# Weighing side-chain swaps in a minibinder against malate dehydrogenase

The target is malate dehydrogenase from Enterobacteriaceae.

Target sequence: MPTGHRFLATDLHKFVVSLFTHLGSTPGEATLVADHLIAANLAGHDSHGVGMIPSYVKSHAGGFLQLNRHATVTKDAGAVVTLDGNAGFGQVVAHEAMQLGIEKAKQHGMAAIALRNAHHVGRIGYWAEQCAAAGLISIHFGQRHRRPDGRPVPREGQPLRHQPAVRGVSPRGPSAAAAGLRHQRHRLW

Starting binder: MSKKEIKKKARQEIIESAERMVERLEDYKDNPDERVQYNRAMLRKWLEKILKYAKGGKEEIDPEELAELFMGAIMFAGNLIMSAIEADEREARK

Modelled complex:
Amino acid sequence: MPTGHRFLATDLHKFVVSLFTHLGSTPGEATLVADHLIAANLAGHDSHGVGMIPSYVKSHAGGFLQLNRHATVTKDAGAVVTLDGNAGFGQVVAHEAMQLGIEKAKQHGMAAIALRNAHHVGRIGYWAEQCAAAGLISIHFGQRHRRPDGRPVPREGQPLRHQPAVRGVSPRGPSAAAAGLRHQRHRLW
Amino acid sequence: MSKKEIKKKARQEIIESAERMVERLEDYKDNPDERVQYNRAMLRKWLEKILKYAKGGKEEIDPEELAELFMGAIMFAGNLIMSAIEADEREARK
């Protein structure tokens, strides 16, 4: 980004952070959510960018999104780990899941992380980019599922319930495989 | 800090960040591109709505109303940045 536009982008980021802080998020949570949403817009994925903010506010008011929640390990089988997102911001708990997956993949050569009960995780490519920056190849799945009462889950902003999403992280592989998988995951949402 | 004190501080941060973004509009005042000036004008309009709302003295700010105002401002901030980059690229090709 040209230097003159960096100042507006920096102030835009602080502006988005101020909204989430007003809702009650910690600065760390507000920053992670703002980072993710703005990055989605910059990557040309406006449907997962800042336009999601009204939906997130509505989800919080309705109790479907809980502020200041973190992922907790519910089962650790070495390279396979299951996490509860505690209805927290997907941008926070998925970030935590990816960090753990990266650590496990470095330790074991690969890892499979299932994250459940997370609010909308945003742009799936963001998480693939996090794994790629760590030198890893990843496969990401999200599932649409019904609520326990049988009603359909809205297309976005709902926690995954049945057959938790598996976020495979493995060492090395061609970049073309990651690009193809990103295309397939977009269609699956 | 109490919930009331946290909300008061957060409201002040909204005001300060919106004011800084209004100041950033001066960075674009001399850009001759029509799209840049349109987006600049629209961003100013949305930021002024937020400032009027946040400074209006209401005890409680409606989160949904605030989110809609923020969405408008953020969309035009993105549009301004993109149109300015495109204008710079056209000028560089001359």

All structures here, and all verdicts on whether a swap strengthens, weakens or maintains binding, are computed rather than measured.

## A10S/A67K

What happens when two binder alanines turn polar, through A10S in helix 1 and A67K in helix 3?

Result: The pair is predicted to be harmless, and the starting design remains the current lead. Ala10 rests against the target's Thr21 and His22, whereas Ser10 hydrogen-bonds to His22. Lys67 keeps alanine's contact with target Val57. Gains and losses elsewhere may cancel out.

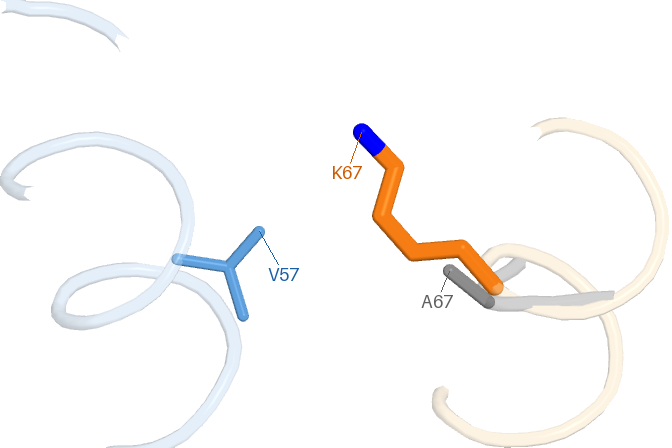
A67K beside target Val57, with the old binder overlaid on the new pose: old side chain gray, new one orange, target residues blue. Only one of the repeated predictions is pictured each time, with dashes for its possible hydrogen bonds; a bond that most other predictions lack is treated as absent in the text.

## G78A/I85F

How does helix 3 respond to the added bulk of G78A/I85F?

Result: This variant ranks higher and becomes the current lead. Gly78 has no consistent partner, but Ala78 reaches the target's Asn41, and alanine generally suits a helix better. Phe85 keeps isoleucine's contact with target Pro2 but loses His5. This comparison alone cannot tell us which swap helps.

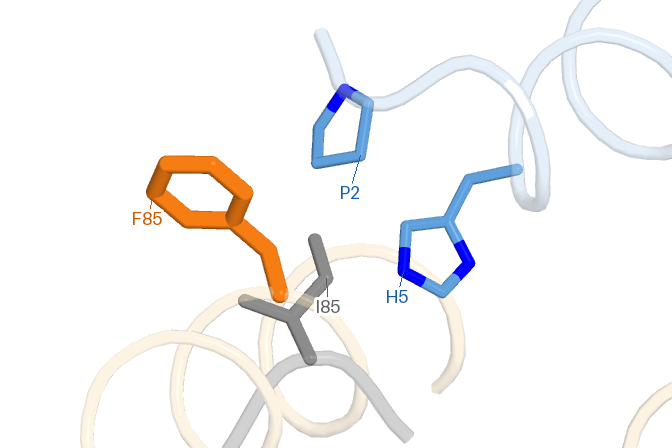
I85F with the target's Pro2 and His5.

## L80F

Does it matter if L80F puts an aromatic ring in place of a helix 3 leucine?

Result: The predicted effect is strongly negative, so Leu80 stays. Leucine sits against the target's Leu8, while phenylalanine gives up that contact and only grazes target Phe7. The binder's Arg24 also loses Leu8. Both side chains are hydrophobic, so the difference probably lies in shape.

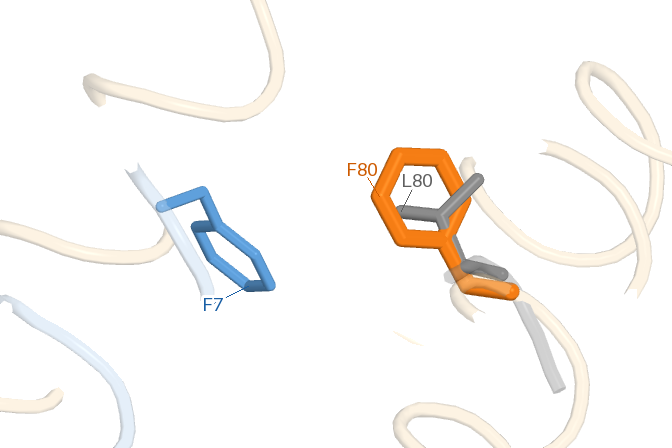
L80F near target Phe7, with the old binder superimposed on the new pose.

## F85I

What if F85I restores the original residue late in helix 3, with Ala78 left in place?

Result: The swap is predicted to be helpful, and this variant takes over as the current lead. Phe85 touches only Pro2 on the target, whereas Ile85 meets both Pro2 and His5, suggesting a better fit. G78A is now the sole difference from the start, so it earns the credit for the earlier gain.

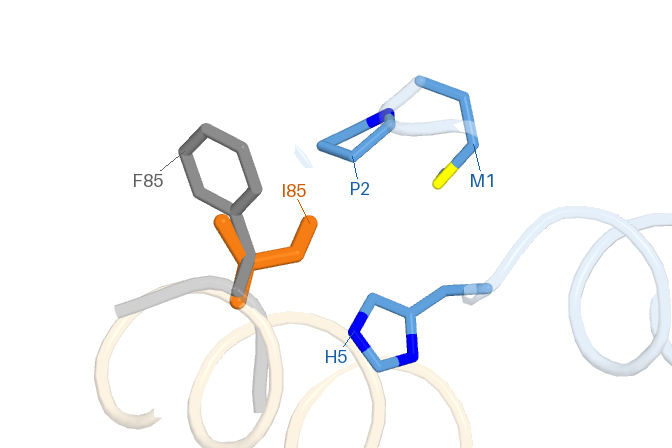
F85I alongside target Met1, Pro2 and His5.

## R20K

In helix 1, R20K exchanges one positive side chain for another. Can the target tell them apart?

Result: The ranking is about level, and the current lead keeps Arg20. Either residue lies against the target's Asp11. Lysine avoids arginine's close approach to the like-charged target Lys14, with no evident benefit.

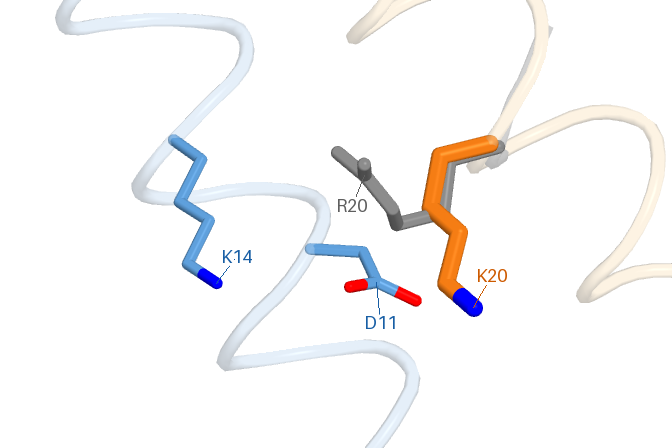
R20K with target Asp11 and Lys14.

## S17F

What would you expect from S17F, which makes a small polar residue in helix 1 large and aromatic?

Result: It ranks far lower and is dropped. Ser17 lies against the target's Phe15 and hydrogen-bonds to its Ser18. With Phe17, the binder cannot be placed reliably, so there are no new contacts to interpret. Crowding is a plausible cause.

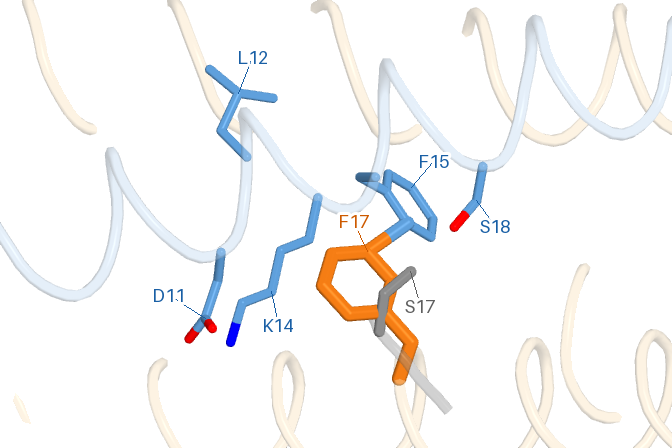
S17F amid target Asp11, Leu12, Lys14, Phe15 and Ser18.

## S17I

And how does a branched aliphatic side chain fare at that position, in S17I?

Result: This variant ranks far worse than the current lead, so serine stays. Ile17 touches the target's Lys14 and Phe15, but has no hydroxyl to bond with its Ser18. The binder's Ile14 also loses target His22. Together, the two replacements suggest that this site favors a small hydrogen-bonding residue.

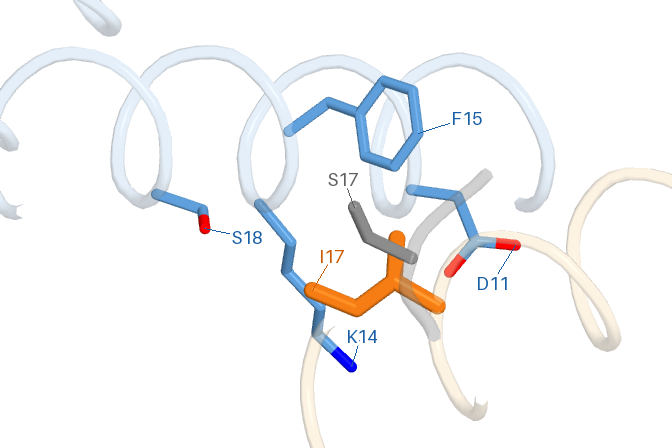
S17I with target Asp11, Lys14, Phe15 and Ser18.

## F70V/A78W

Suppose helix 3 loses bulk at one position and gains it at another. Where does F70V/A78W rank?

Result: Far lower, and neither swap is kept. Val70 still meets the target's Phe15 and Leu19. Trp78 presses against target Leu12, Asn41 and Leu42, which Ala78 only brushes. However, the binder's Ser17 loses its hydrogen bond, and its Met21 and Arg24 lose contacts. Tryptophan may wedge helix 1 away, but valine's smaller volume could also be responsible.

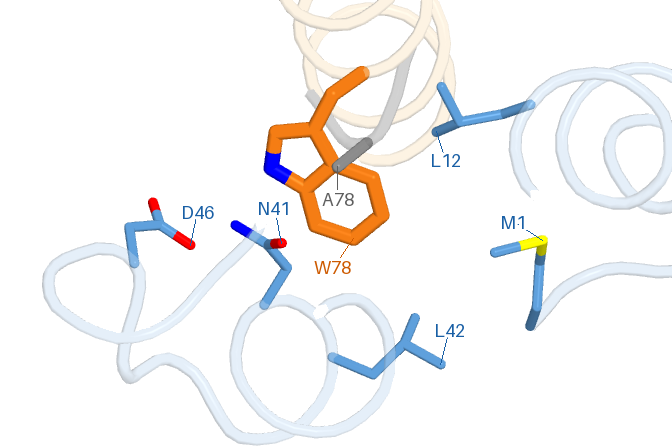
A78W among target Met1, Leu12, Asn41, Leu42 and Asp46.

## L47G/M71V

What comes of shortening side chains in helices 2 and 3 with L47G/M71V?

Result: The pair is predicted to be very harmful, leaving the current lead unchanged. Leu47 helps cover the target's Phe15, which glycine cannot reach. Met71 spans target Val50, Gly51 and Pro54, while valine retains only Pro54. Lost hydrophobic contact is a likely cause, and glycine may loosen helix 2, though the two swaps' effects cannot be separated.

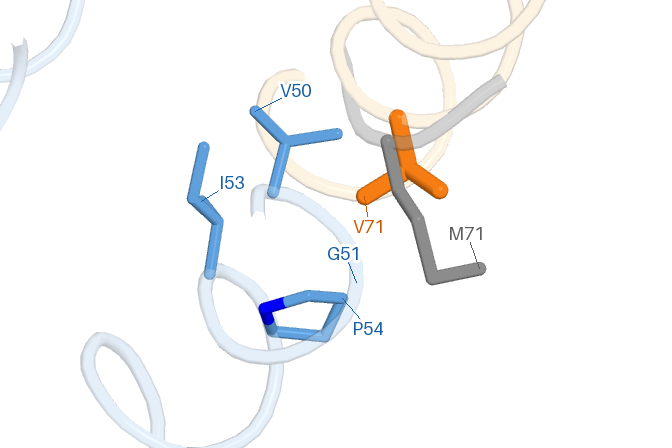
M71V facing target Val50, Gly51, Ile53 and Pro54.

## I74A

I74A cuts a side chain in the middle of helix 3 down to a methyl group. Which way does the prediction go?

Result: The predicted effect is strongly positive, making this variant the current lead. Ile74 contacts the target's Leu12, Phe15, Val16 and Val50, while Ala74 keeps only Val50. The binder's Met75 also replaces Met71 against Val50. These contacts alone do not explain the gain. Perhaps isoleucine overfills the space and alanine lets the helix settle.

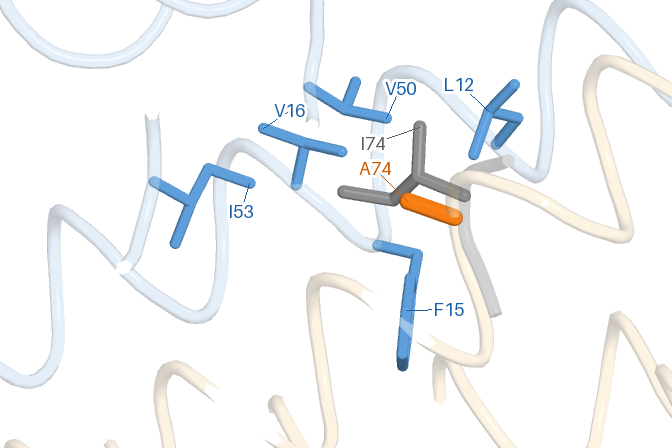
I74A with target Leu12, Phe15, Val16, Val50 and Ile53.

## Y28L/A67L

What do leucines do in helices 1 and 3 when introduced together as Y28L/A67L?

Result: The variant ranks much worse and is set aside. Tyr28 hydrogen-bonds to the target's His5 and Gly4 backbone while resting on His5 and Leu8. Leu28 merely skims Gly4. Ala67 meets target Ile53, Pro54 and Val57, but Leu67 reaches only Val57. Since position 67 accepts lysine in an earlier pair, losing tyrosine is the likelier cause, though neither swap is tested alone.

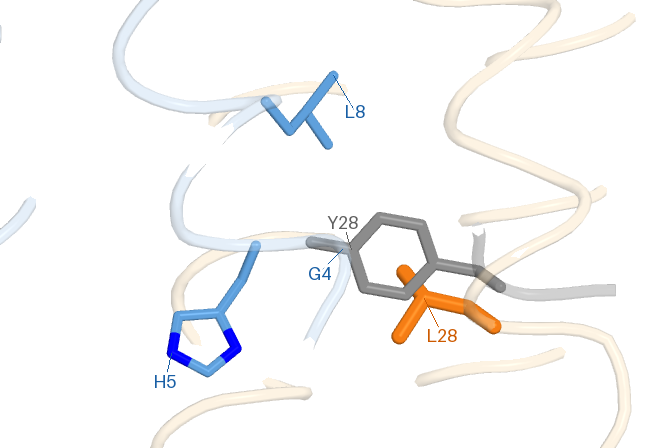
Y28L next to target Gly4, His5 and Leu8.

## I61N

How much does it matter if I61N makes the loop before helix 3 more polar?

Result: The predicted effect is neutral, and Ile61 is retained. Both residues make only glancing contact with the target's His22, so this position probably contributes little to the interface.

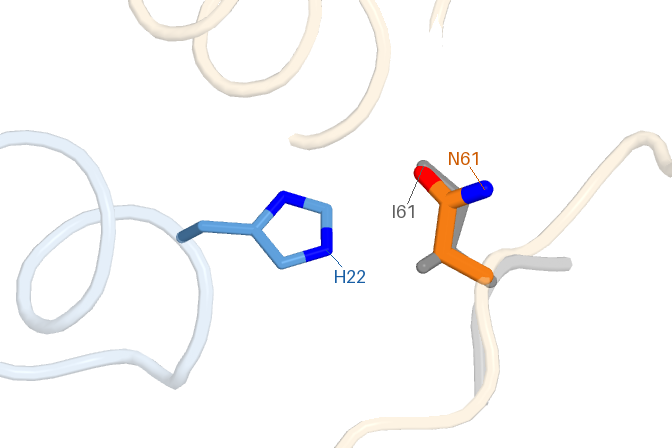
I61N near target His22, with the old binder overlaid on the new pose.

## M21N

Now place asparagine in helix 1 instead. What does M21N do?

Result: It ranks far below the current lead, which keeps methionine. Met21 stretches across the target's Asp11, Leu12 and Phe15. Asn21 touches Asp11 and hydrogen-bonds to its backbone, but abandons both hydrophobic partners. The binder's Ser17 also shifts its hydrogen bond from target Ser18 to the Phe15 backbone. The new bonds apparently cannot repay the lost packing.

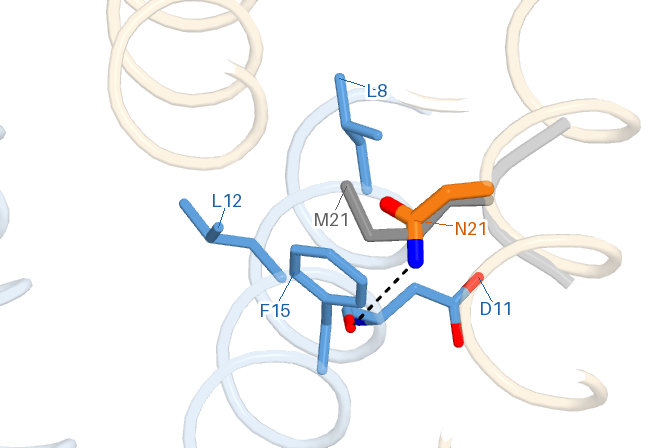
M21N with target Leu8, Asp11, Leu12 and Phe15.

## F70Y

What is the effect of adding a hydroxyl to a helix 3 ring through F70Y?

Result: The variant ranks about the same, so Phe70 stays. Tyrosine preserves the contacts with target Phe15 and Leu19, adds Val16 and hydrogen-bonds to Ser18. Meanwhile, the binder's Ile14 and Ala18 lose target Ser18 and Phe15, respectively, which may offset those additions.

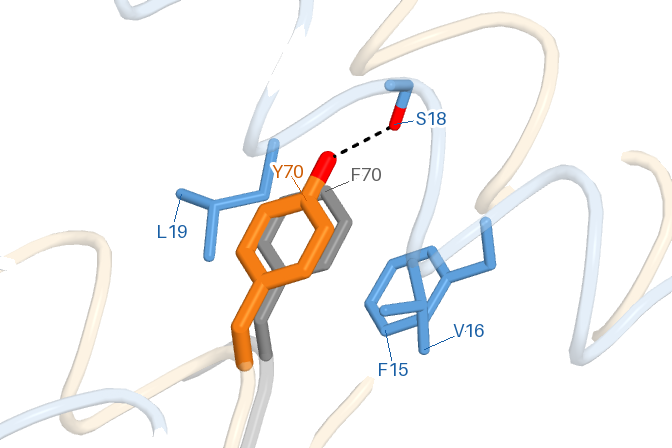
F70Y beside target Phe15, Val16, Ser18 and Leu19.

## I81K/I85Y

What follows when I81K/I85Y brings a charge and a polar ring to the far end of helix 3?

Result: The prediction is sharply negative, and the current lead stands. Ile81 nestles against the target's Leu8, Ala9 and Leu42, whereas Lys81 scarcely reaches Asn41. Ile85 touches target His5, but Tyr85 finds no lasting partner. The binder shifts position, and its Ser17 loses the bond to target Ser18. Lysine probably suits this hydrophobic patch poorly, though tyrosine may share the blame, since phenylalanine also ranks below isoleucine at position 85.

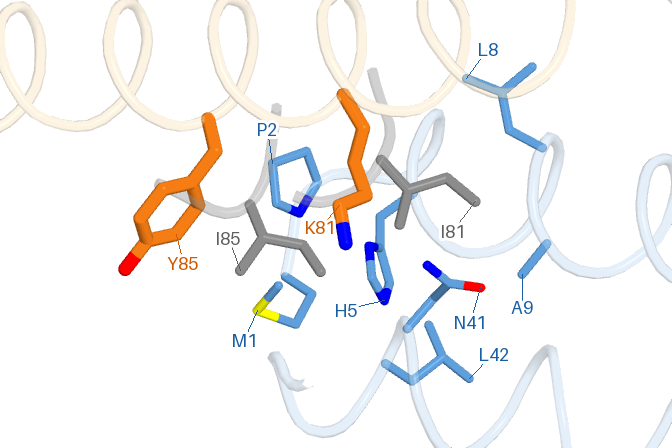
I81K/I85Y with target Met1, Pro2, His5, Leu8, Ala9, Asn41 and Leu42.

## What does this target want from a binder?

The best variant overall carries I74A/G78A. It ranks far higher than the start, and its interface is predicted with confidence.

Final binder: MSKKEIKKKARQEIIESAERMVERLEDYKDNPDERVQYNRAMLRKWLEKILKYAKGGKEEIDPEELAELFMGAAMFAANLIMSAIEADEREARK

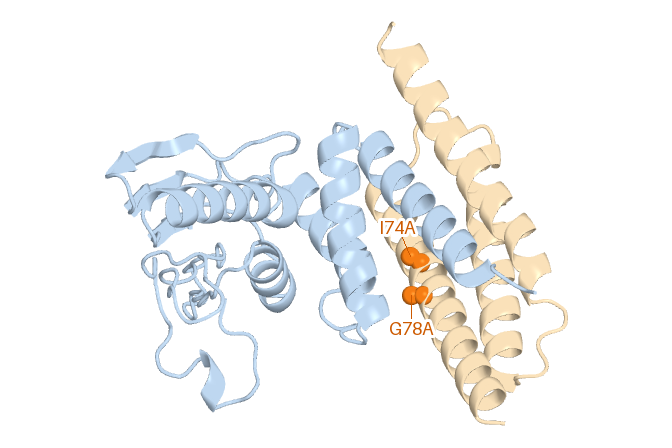
The whole complex, with the target pale blue, the binder pale orange and the side chains changed by I74A/G78A as orange spheres.

The predictions favor alanine at binder positions 74 and 78, facing the target's Val50 and Asn41. Around them, they favor hydrophobic coverage: binder Met21, Leu47 and Phe70 around target Phe15, Met71 at target Pro54, Leu80 and Ile81 at target Leu8, and Ile85 at target His5. The preferred polar anchors are a small Ser17 bonding to target Ser18 and an aromatic Tyr28 bonding to target Gly4 and His5. Support for Tyr28, Leu47, Met71, Ile81 and a ring at position 70 comes from paired swaps and is less certain.

Lysine at binder position 20, asparagine at 61, tyrosine at 70 and the A10S/A67K pair appear tolerated. The predictions argue against bulk at 17 and 74, phenylalanine at 80 or 85, a short polar residue at 21, and possibly tryptophan at 78 or a charge at 81.